Scientist: An arginine stands out among the hydrophobic and acidic residues of this site on the immunity repressor. The target sequence is: MTDEPRSLQIAQRLRGFLYDEGVPAIRLAQALGLSQSKIARRMTGTVALSIDELDVIADILGIRFEWLVTGNGPRFRPTTQD

The starting binder is an antibody Fv, with its heavy chain (HC) and light chain (LC) each numbered sequentially: VH: QVQLQESGPGLVAPSQSLSITCTVSGFSLTDADINWVRQPPGKGLEWLGMIQDDGKTSYNSALKSRLSISKDNSKSQVFLKMNSLHTDDTARYYCARDVELKLLYWGQGTTVTVSS VL: DIVLTQSPASLSASVGETVTITCRASGNVFNLVAWYQQKQGKSPQLLVYYASRLADGVPSRFSGSGSGTQYSLKINSLQPDDFGSYYCQHSFTDISTFGGGTKLEIK

Predicted starting complex, target first:
């Protein structure tokens, strides 16, 4: 059981995903209308990502909202074109 | 009410330079990214480049040596310059405002014909 | 640069039919894909962004889907007003590109 706030856990999970997949954080900043400093504060957990910001992030990255928020289940959304 | 309007020379001779001005209203260029896109007659859209709110630029790799994008924030104007024109540069030229990685607002475009 | 290959280049369909236009990227663009409609003599208009979100005022018969390198625009119950050209665009890198376009003609 972790004592870390949910927002920090989300930020850590998101940073790991961006690193692993080679996605620059600046692309998320631009999509969210955030400056580099504002996205950086969210990635460090200093400012929590909002529900609406998480929804946009999940849509862009093609990841499950539940996984992003909780770490549970598969990371990626199923494709509908198999 | 966000508006963009392109103004250009109409007819230009080959080997000369093209200058087009995009005049904007309803927003500040210090808060906006502006893209340039062209469309030859009967052809598809071709991305030319962009200028960010802070003045950083990116260019289509095939055209980079001939393109320059600049702006004057106080005049609400963005400038496209293309050197060494060929007849293949005949097109309708658009400026468009990128909002959160999508081109939400477009000008009406201005037609430039490159011919002797 | 990431190349977007649209197919088909043109198609004809009847009113009431459903059509699908595809956009294949030469590298992963992570749903940073937009779709535009261009009617004859007009500027392009945004239809879809982030692969699947509808722009304001776009009828729900339009839908976007896809992930990774494969993206689609679907038009259900085709209307006469839907003919024109359609373009995909990616914004994953600093150098954006458009697909080659699809011209949709109504029979």
């Amino acid at each position: 059981m972790t004592d870390e706030p949910r927002s920090l856990q989300i930020a850590q999970r998101l940073r790991g995903f961006l690193y692993d997949e080679g996605v620059p954080a600046i692309r998320l900043a631009q999509a969210l209308g955030l400056s580099q400093s504002k996205i950086a504060r969210r990635m460090t957990g200093t400012v929590a990502l909002s529900i609406d910001e998480l929804d946009v992030i999940a849509d862009i990255l093609g990841i499950r909202f539940e996984w992003l928020v909780t770490g549970n289940g598969p990371r990626f959304r199923p494709t509908t074109q198999d | 009410q966000v508006q963009l309007q392109e103004s250009g020379p109409g007819l230009v001779a080959p080997s000369q330079s093209l200058s087009i001005t995009c005049t904007v209203s309803g927003f500040s260029l210090t808060d906006a990214d502006i893209n340039w896109v062209r469309q030859p007659p009967g052809k598809g859209l071709e991305w030319l480049g962009m200028i960010q709110d802070d003045g950083k630029t990116s260019y289509n790799s095939a055209l980079k040596s001939r393109l320059s994008i600049s702006k004057d924030n106080s005049k609400s104007q963005v400038f496209l310059k293309m050197n060494s024109l060929h007849t293949d540069d005949t097109a309708r030229y658009y400026c468009a405002r990128d909002v959160e990685l999508k081109l939400l607002y477009w000008g009406q475009g201005t037609t430039v014909t490159v011919s002797s | 640069d990431i190349v977007l290959t649209q197919s088909p280049a043109s198609l004809s369909a009847s009113v009431g039919e459903t059509v699908t236009i595809t956009c294949r990227a030469s590298g992963n663009v992570f749903n940073l894909v937009a779709w535009y409609q261009q009617k004859q003599g007009k500027s392009p208009q945004l239809l879809v962004y982030y692969a699947s979100r509808l722009a304001d005022g776009v009828p729900s018969r339009f839908s976007g889907s896809g992930s990774g390198t494969q993206y689609s625009l679907k038009i259900n119950s085709l209307q006469p007003d839907d003919f024109g050209s359609y373009y995909c665009q990616h914004s994953f890198t600093d150098i954006s590109t458009f697909g080659g376009g699809t011209k949709l003609e109504i029979k």

How do they meet?

Colleague: Every structure and effect here is predicted, and none rests on a binding measurement. I mark binder residues HC or LC; unmarked ones belong to the target. That arginine, Arg27, forms a salt bridge with LC Asp94 and hydrogen bonds with the backbone of LC Phe92 and LC Thr93. LC Phe30 covers Phe17, Glu21, Val23 and Leu61. LC Asn31, LC Leu32, LC Tyr50 and LC Arg53 face the helix carrying Asp59 and Ile60, while HC Glu100 and HC Leu101 rest against Ala31. Each variant is compared with the reference, the best design so far.

Scientist: What does LC Asp94Asn do in CDR-L3?

Colleague: Predicted binding is reduced. The salt bridge to Arg27 gives way to a glancing contact. Asparagine has nearly the shape of aspartate but is neutral, so the lost charge is the likely cause. The starting design remains the reference.

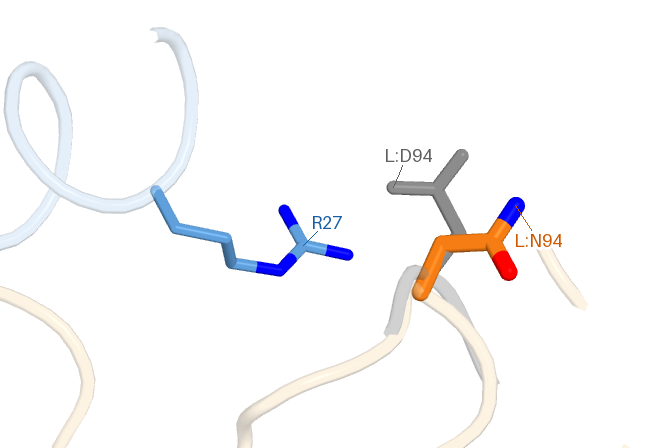
LC Asp94Asn beside target Arg27, with the old side chain gray, the new one orange and the target blue. In every panel, a dashed line is a polar contact in that particular model; the description keeps to bonds found in a majority of the models.

Scientist: And HC Glu100Ser, in CDR-H3?

Colleague: Predicted binding is essentially unchanged. Glutamate lies against Ala31 and Gly33. Serine still touches Ala31 and adds a hydrogen bond to its backbone, but no longer reaches Gly33. The gain and loss may cancel, and the swap is not kept.

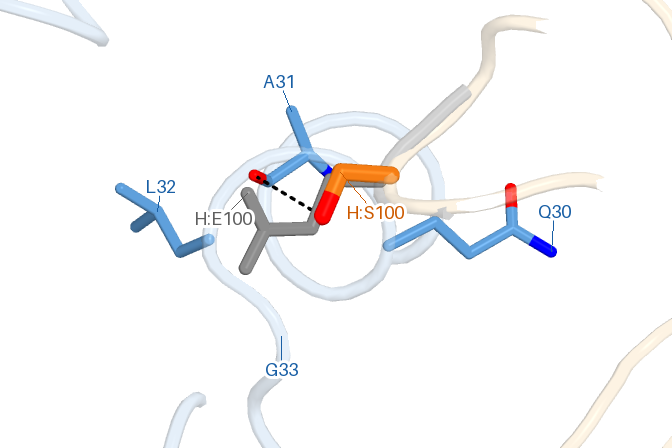
HC Glu100Ser with target Gln30, Ala31, Leu32 and Gly33.

Scientist: What about its neighbour, with HC Leu101Ile?

Colleague: That variant is a poorer predicted binder. Both side chains touch Arg27, Gln30 and Ala31, but with isoleucine, Arg27 loses its contact with LC Leu32 and its salt bridge with LC Asp94. Branching closer to the backbone may nudge the arginine away from those partners. Leucine stays.

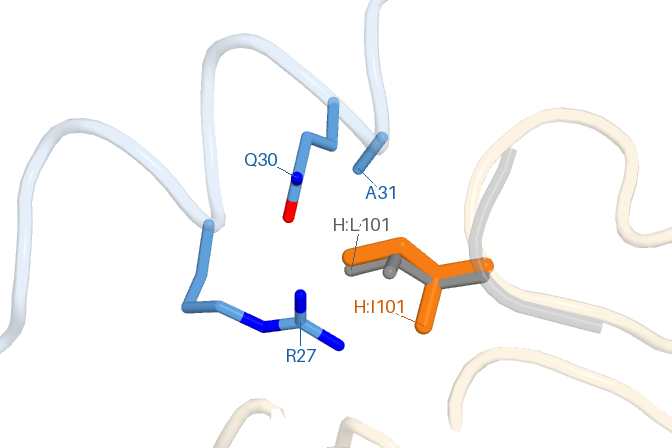
HC Leu101Ile with target Arg27, Gln30 and Ala31.

Scientist: How does LC Asp94Glu fare?

Colleague: The modelled interaction is about as strong as before, so the reference keeps aspartate. Glutamate loses the salt bridge and only grazes Arg27, much as asparagine does, yet carries no clear penalty. This suggests that a negative charge near the arginine matters more than one exact pairing.

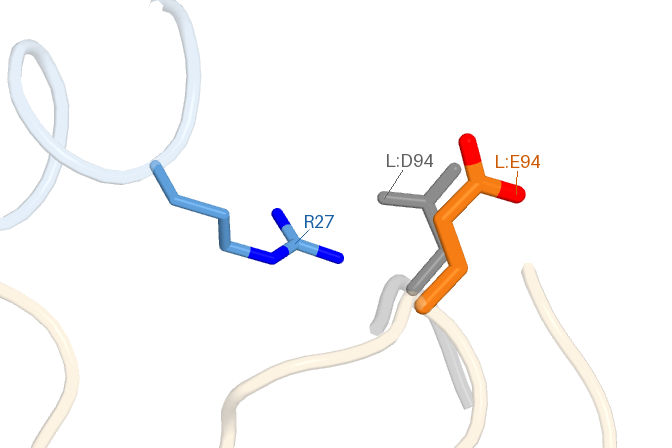
LC Asp94Glu beside target Arg27.

Scientist: In CDR-L1, what comes of LC Phe30Trp?

Colleague: Predicted binding is improved, and this variant becomes the reference. Tryptophan meets the same Phe17, Glu21, Val23 and Leu61, and its larger ring system probably covers this mostly hydrophobic patch more fully. Elsewhere, LC Asn31 gains a hydrogen bond to the Ile60 backbone and HC Glu100 gains contact with Leu32 of the target, so the whole Fv may sit more snugly.

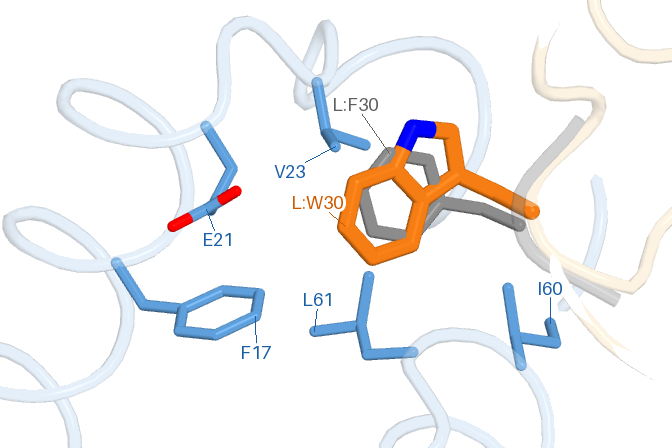
LC Phe30Trp with target Phe17, Glu21, Val23, Ile60 and Leu61.

Scientist: And LC Trp30Ile at that same position?

Colleague: The modelled interaction gets much weaker. Where tryptophan spans the patch from Phe17 to Leu61, the isoleucine variant has no reliable placement on the target, so its contacts cannot be read. Hydrophobicity alone seems insufficient, and a broad, flat ring may be needed. Tryptophan stays.

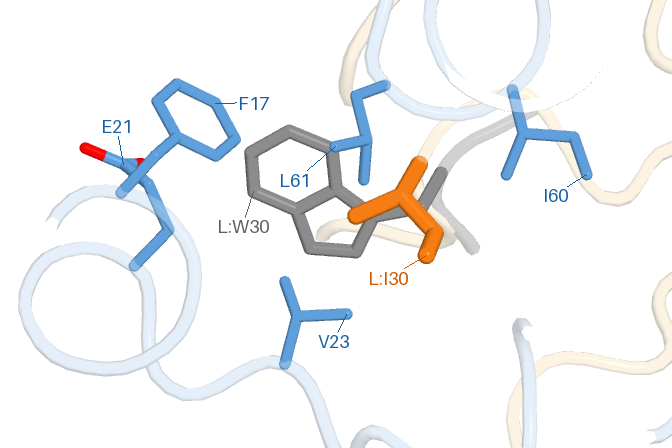
LC Trp30Ile with target Phe17, Glu21, Val23, Ile60 and Leu61.

Scientist: What happens with LC Phe92Tyr in CDR-L3?

Colleague: It is expected to hurt, and is dropped. Tyrosine keeps the Pro24 contact and the hydrogen bond from its own backbone to Arg27, and now also leans on that arginine. Meanwhile HC Leu101 loses touch with Arg27, and HC Glu100 with Gly33. Making room for the hydroxyl may come at the heavy chain's expense.

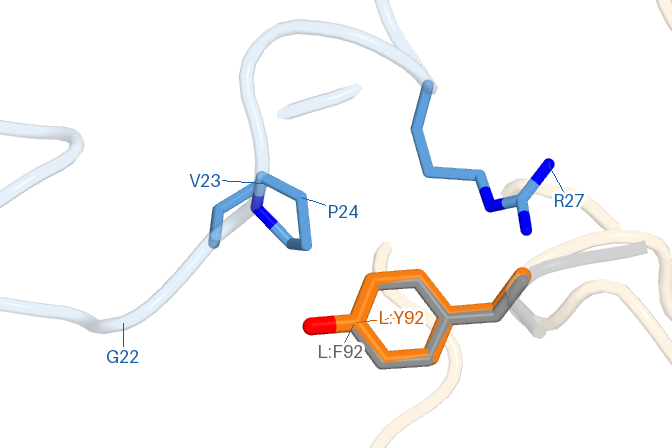
LC Phe92Tyr with target Gly22, Val23, Pro24 and Arg27.

Scientist: How about LC Leu32Tyr, in CDR-L1?

Colleague: Predicted binding is sharply reduced. Leucine fits between Arg27 and Ile60, whereas with tyrosine no trustworthy bound arrangement emerges. A plausible reading is that the long, rigid ring is too bulky for that space. The reference keeps leucine.

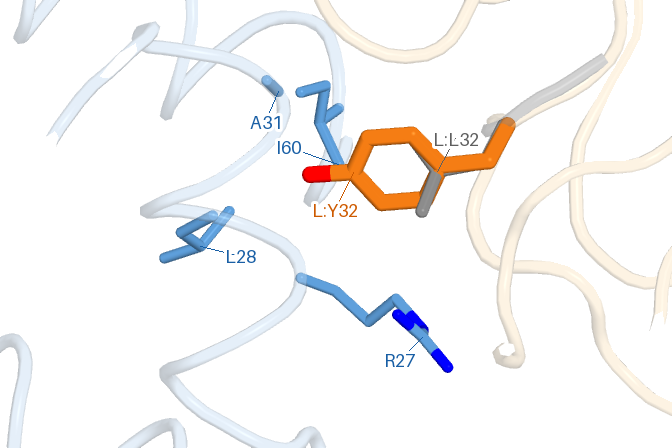
LC Leu32Tyr laid onto the reference pose, with target Arg27, Leu28, Ala31 and Ile60.

Scientist: Over in CDR-L2, what does LC Tyr50Asp do?

Colleague: Predicted binding is about the same, but the binder sits differently. Tyrosine touches Ala31, Val56 and Ile60 and hydrogen bonds to the Ala31 backbone. Aspartate instead lies against Arg15 and forms a salt bridge with it. Because the pose changes, this does not show that tyrosine is dispensable in the original arrangement. The swap is not carried forward.

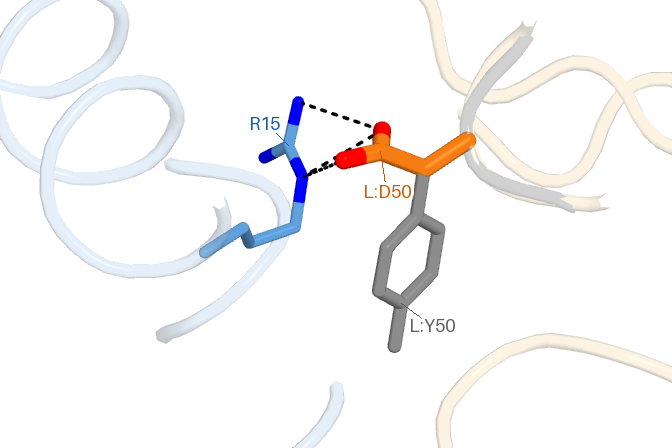
LC Tyr50Asp beside target Arg15, with the old binder laid onto the new pose.

Scientist: And LC Asn31Ser, in CDR-L1?

Colleague: It gives a far poorer predicted binder. Asparagine hydrogen bonds to the backbone of both Asp59 and Ile60. Serine retains the bond and packing with Ile60 but loses Asp59, presumably because it is too short. That link to the end of the helix appears important, and asparagine stays.

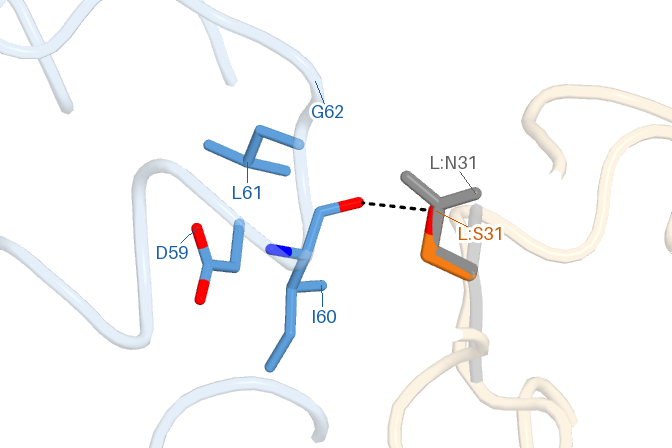
LC Asn31Ser with target Asp59, Ile60, Leu61 and Gly62.

Scientist: What is the effect of LC Thr93Asp in CDR-L3?

Colleague: It is expected to hurt badly, so threonine remains. Threonine bonds to Arg27 through its backbone, and the aspartate variant cannot be placed with confidence. An acid near an arginine sounds attractive, but a backbone bond depends on loop shape, which aspartate might disturb. The contacts do not settle the cause.

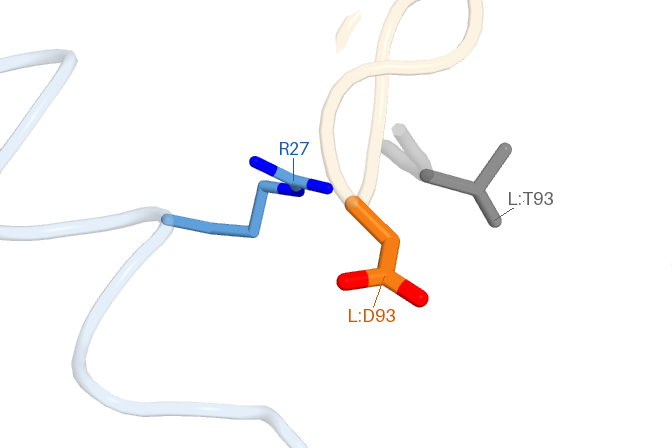
LC Thr93Asp laid onto the reference pose, beside target Arg27.

Scientist: Back in CDR-H3, what about HC Glu100Gln?

Colleague: The modelled interaction gets stronger, making this the new reference. Glutamine keeps glutamate's contacts with target Ala31, Leu32 and Gly33 and adds a hydrogen bond to the Ala31 backbone, although LC Thr93 loses its bond to Arg27. Serine also bonds to Ala31 without a net gain, so the benefit probably comes from combining a hydrogen bond donor with enough length to preserve the packing.

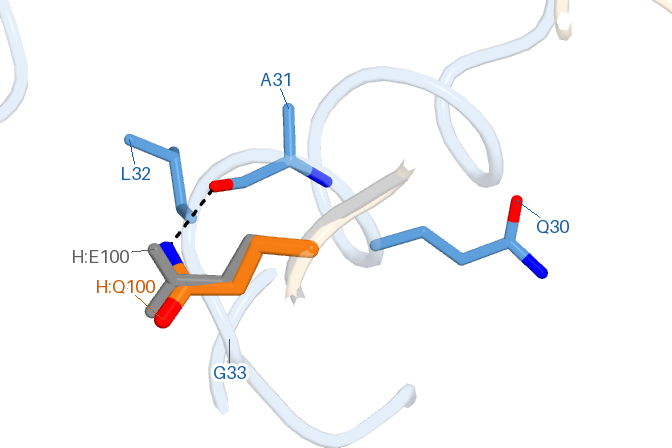
HC Glu100Gln with target Gln30, Ala31, Leu32 and Gly33.

Scientist: How does HC Asp33Asn in CDR-H1 turn out?

Colleague: This variant is a better predicted binder and takes over as the reference. Neither side chain makes lasting contact with the target, so contacts do not explain the gain. Removing a charge could affect the neighbouring loops or longer-range electrostatics, but that is conjecture.

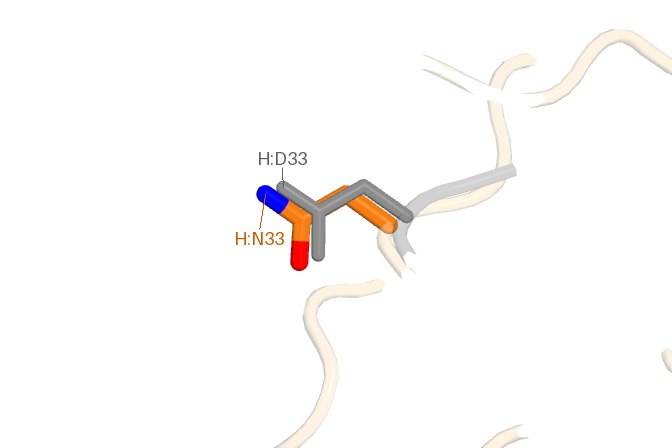
HC Asp33Asn, with no target residue close enough to be drawn.

Scientist: What follows from LC Asn31Asp?

Colleague: Predicted binding is greatly reduced, and the swap is discarded. Asparagine bonds to the Asp59 and Ile60 backbone, while the aspartate variant finds no dependable pose. Aspartate cannot donate hydrogen bonds to backbone carbonyls, and Asp59 may repel it. Together with serine, this points to a need for a neutral donor with sufficient reach.

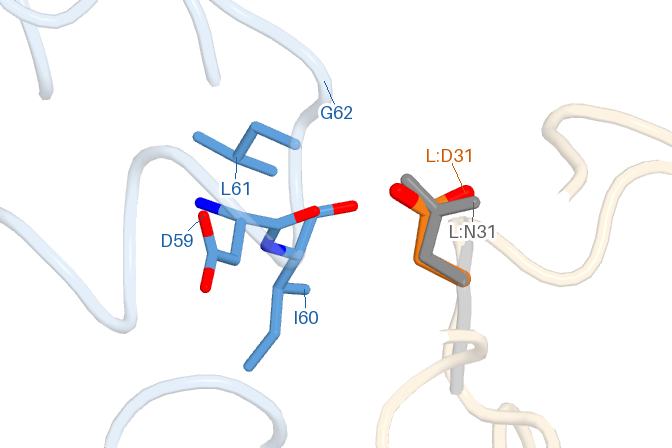
LC Asn31Asp laid onto the reference pose, with target Asp59, Ile60, Leu61 and Gly62.

Scientist: And LC Trp30His?

Colleague: The modelled interaction gets weaker, so tryptophan is retained. Histidine holds on to Val23 but loses Phe17, Glu21 and Leu61. Its ring is flat, but probably too small and polar to cover this patch.

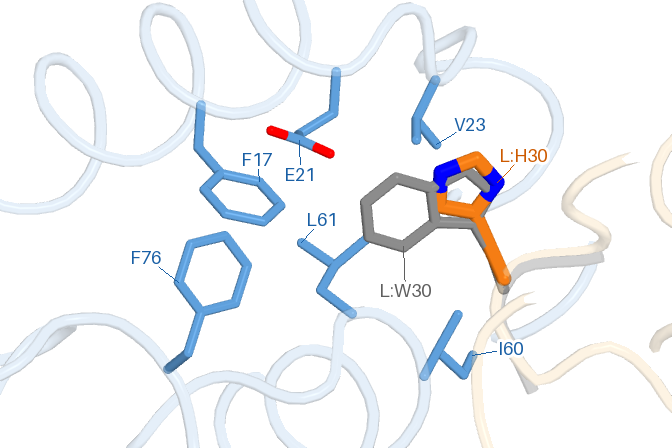
LC Trp30His with target Phe17, Glu21, Val23, Ile60, Leu61 and Phe76.

Scientist: Which design comes out best overall?

Colleague: The one carrying LC Phe30Trp, HC Glu100Gln and HC Asp33Asn. It is a far better predicted binder than the start, and its interface is modelled with confidence. Its sequence is: VH: QVQLQESGPGLVAPSQSLSITCTVSGFSLTDANINWVRQPPGKGLEWLGMIQDDGKTSYNSALKSRLSISKDNSKSQVFLKMNSLHTDDTARYYCARDVQLKLLYWGQGTTVTVSS VL: DIVLTQSPASLSASVGETVTITCRASGNVWNLVAWYQQKQGKSPQLLVYYASRLADGVPSRFSGSGSGTQYSLKINSLQPDDFGSYYCQHSFTDISTFGGGTKLEIK

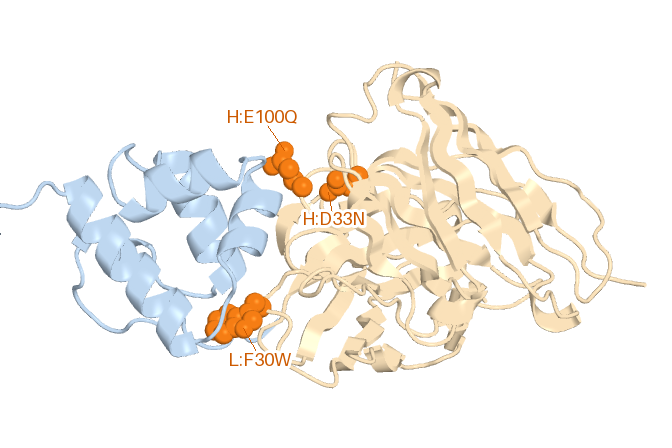
The final complex, with the target pale blue, the binder pale orange and the side chains that differ from the start as orange spheres.

Scientist: So what does this target want from a binder?

Colleague: The predictions favor a large aromatic at LC position 30, tryptophan above the others tried, over the patch around Phe17 and Leu61. They favor neutral amides that reach the target's backbone: LC Asn31 for Asp59 and Ile60, and HC Gln100 for Ala31. Around Arg27, they favor an acid at LC position 94, with LC Leu32, LC Phe92, LC Thr93 and HC Leu101 left as they are. HC Asn33 is also preferred, though it has no steady target contact.

They disfavor a small or non-aromatic side chain at LC position 30, a shorter or acidic one at LC position 31, aspartate at LC position 93, and losing the charge at LC position 94. Extra bulk or altered branching in the hydrophobic residues around Arg27 is also expected to hurt, even when the swap looks conservative.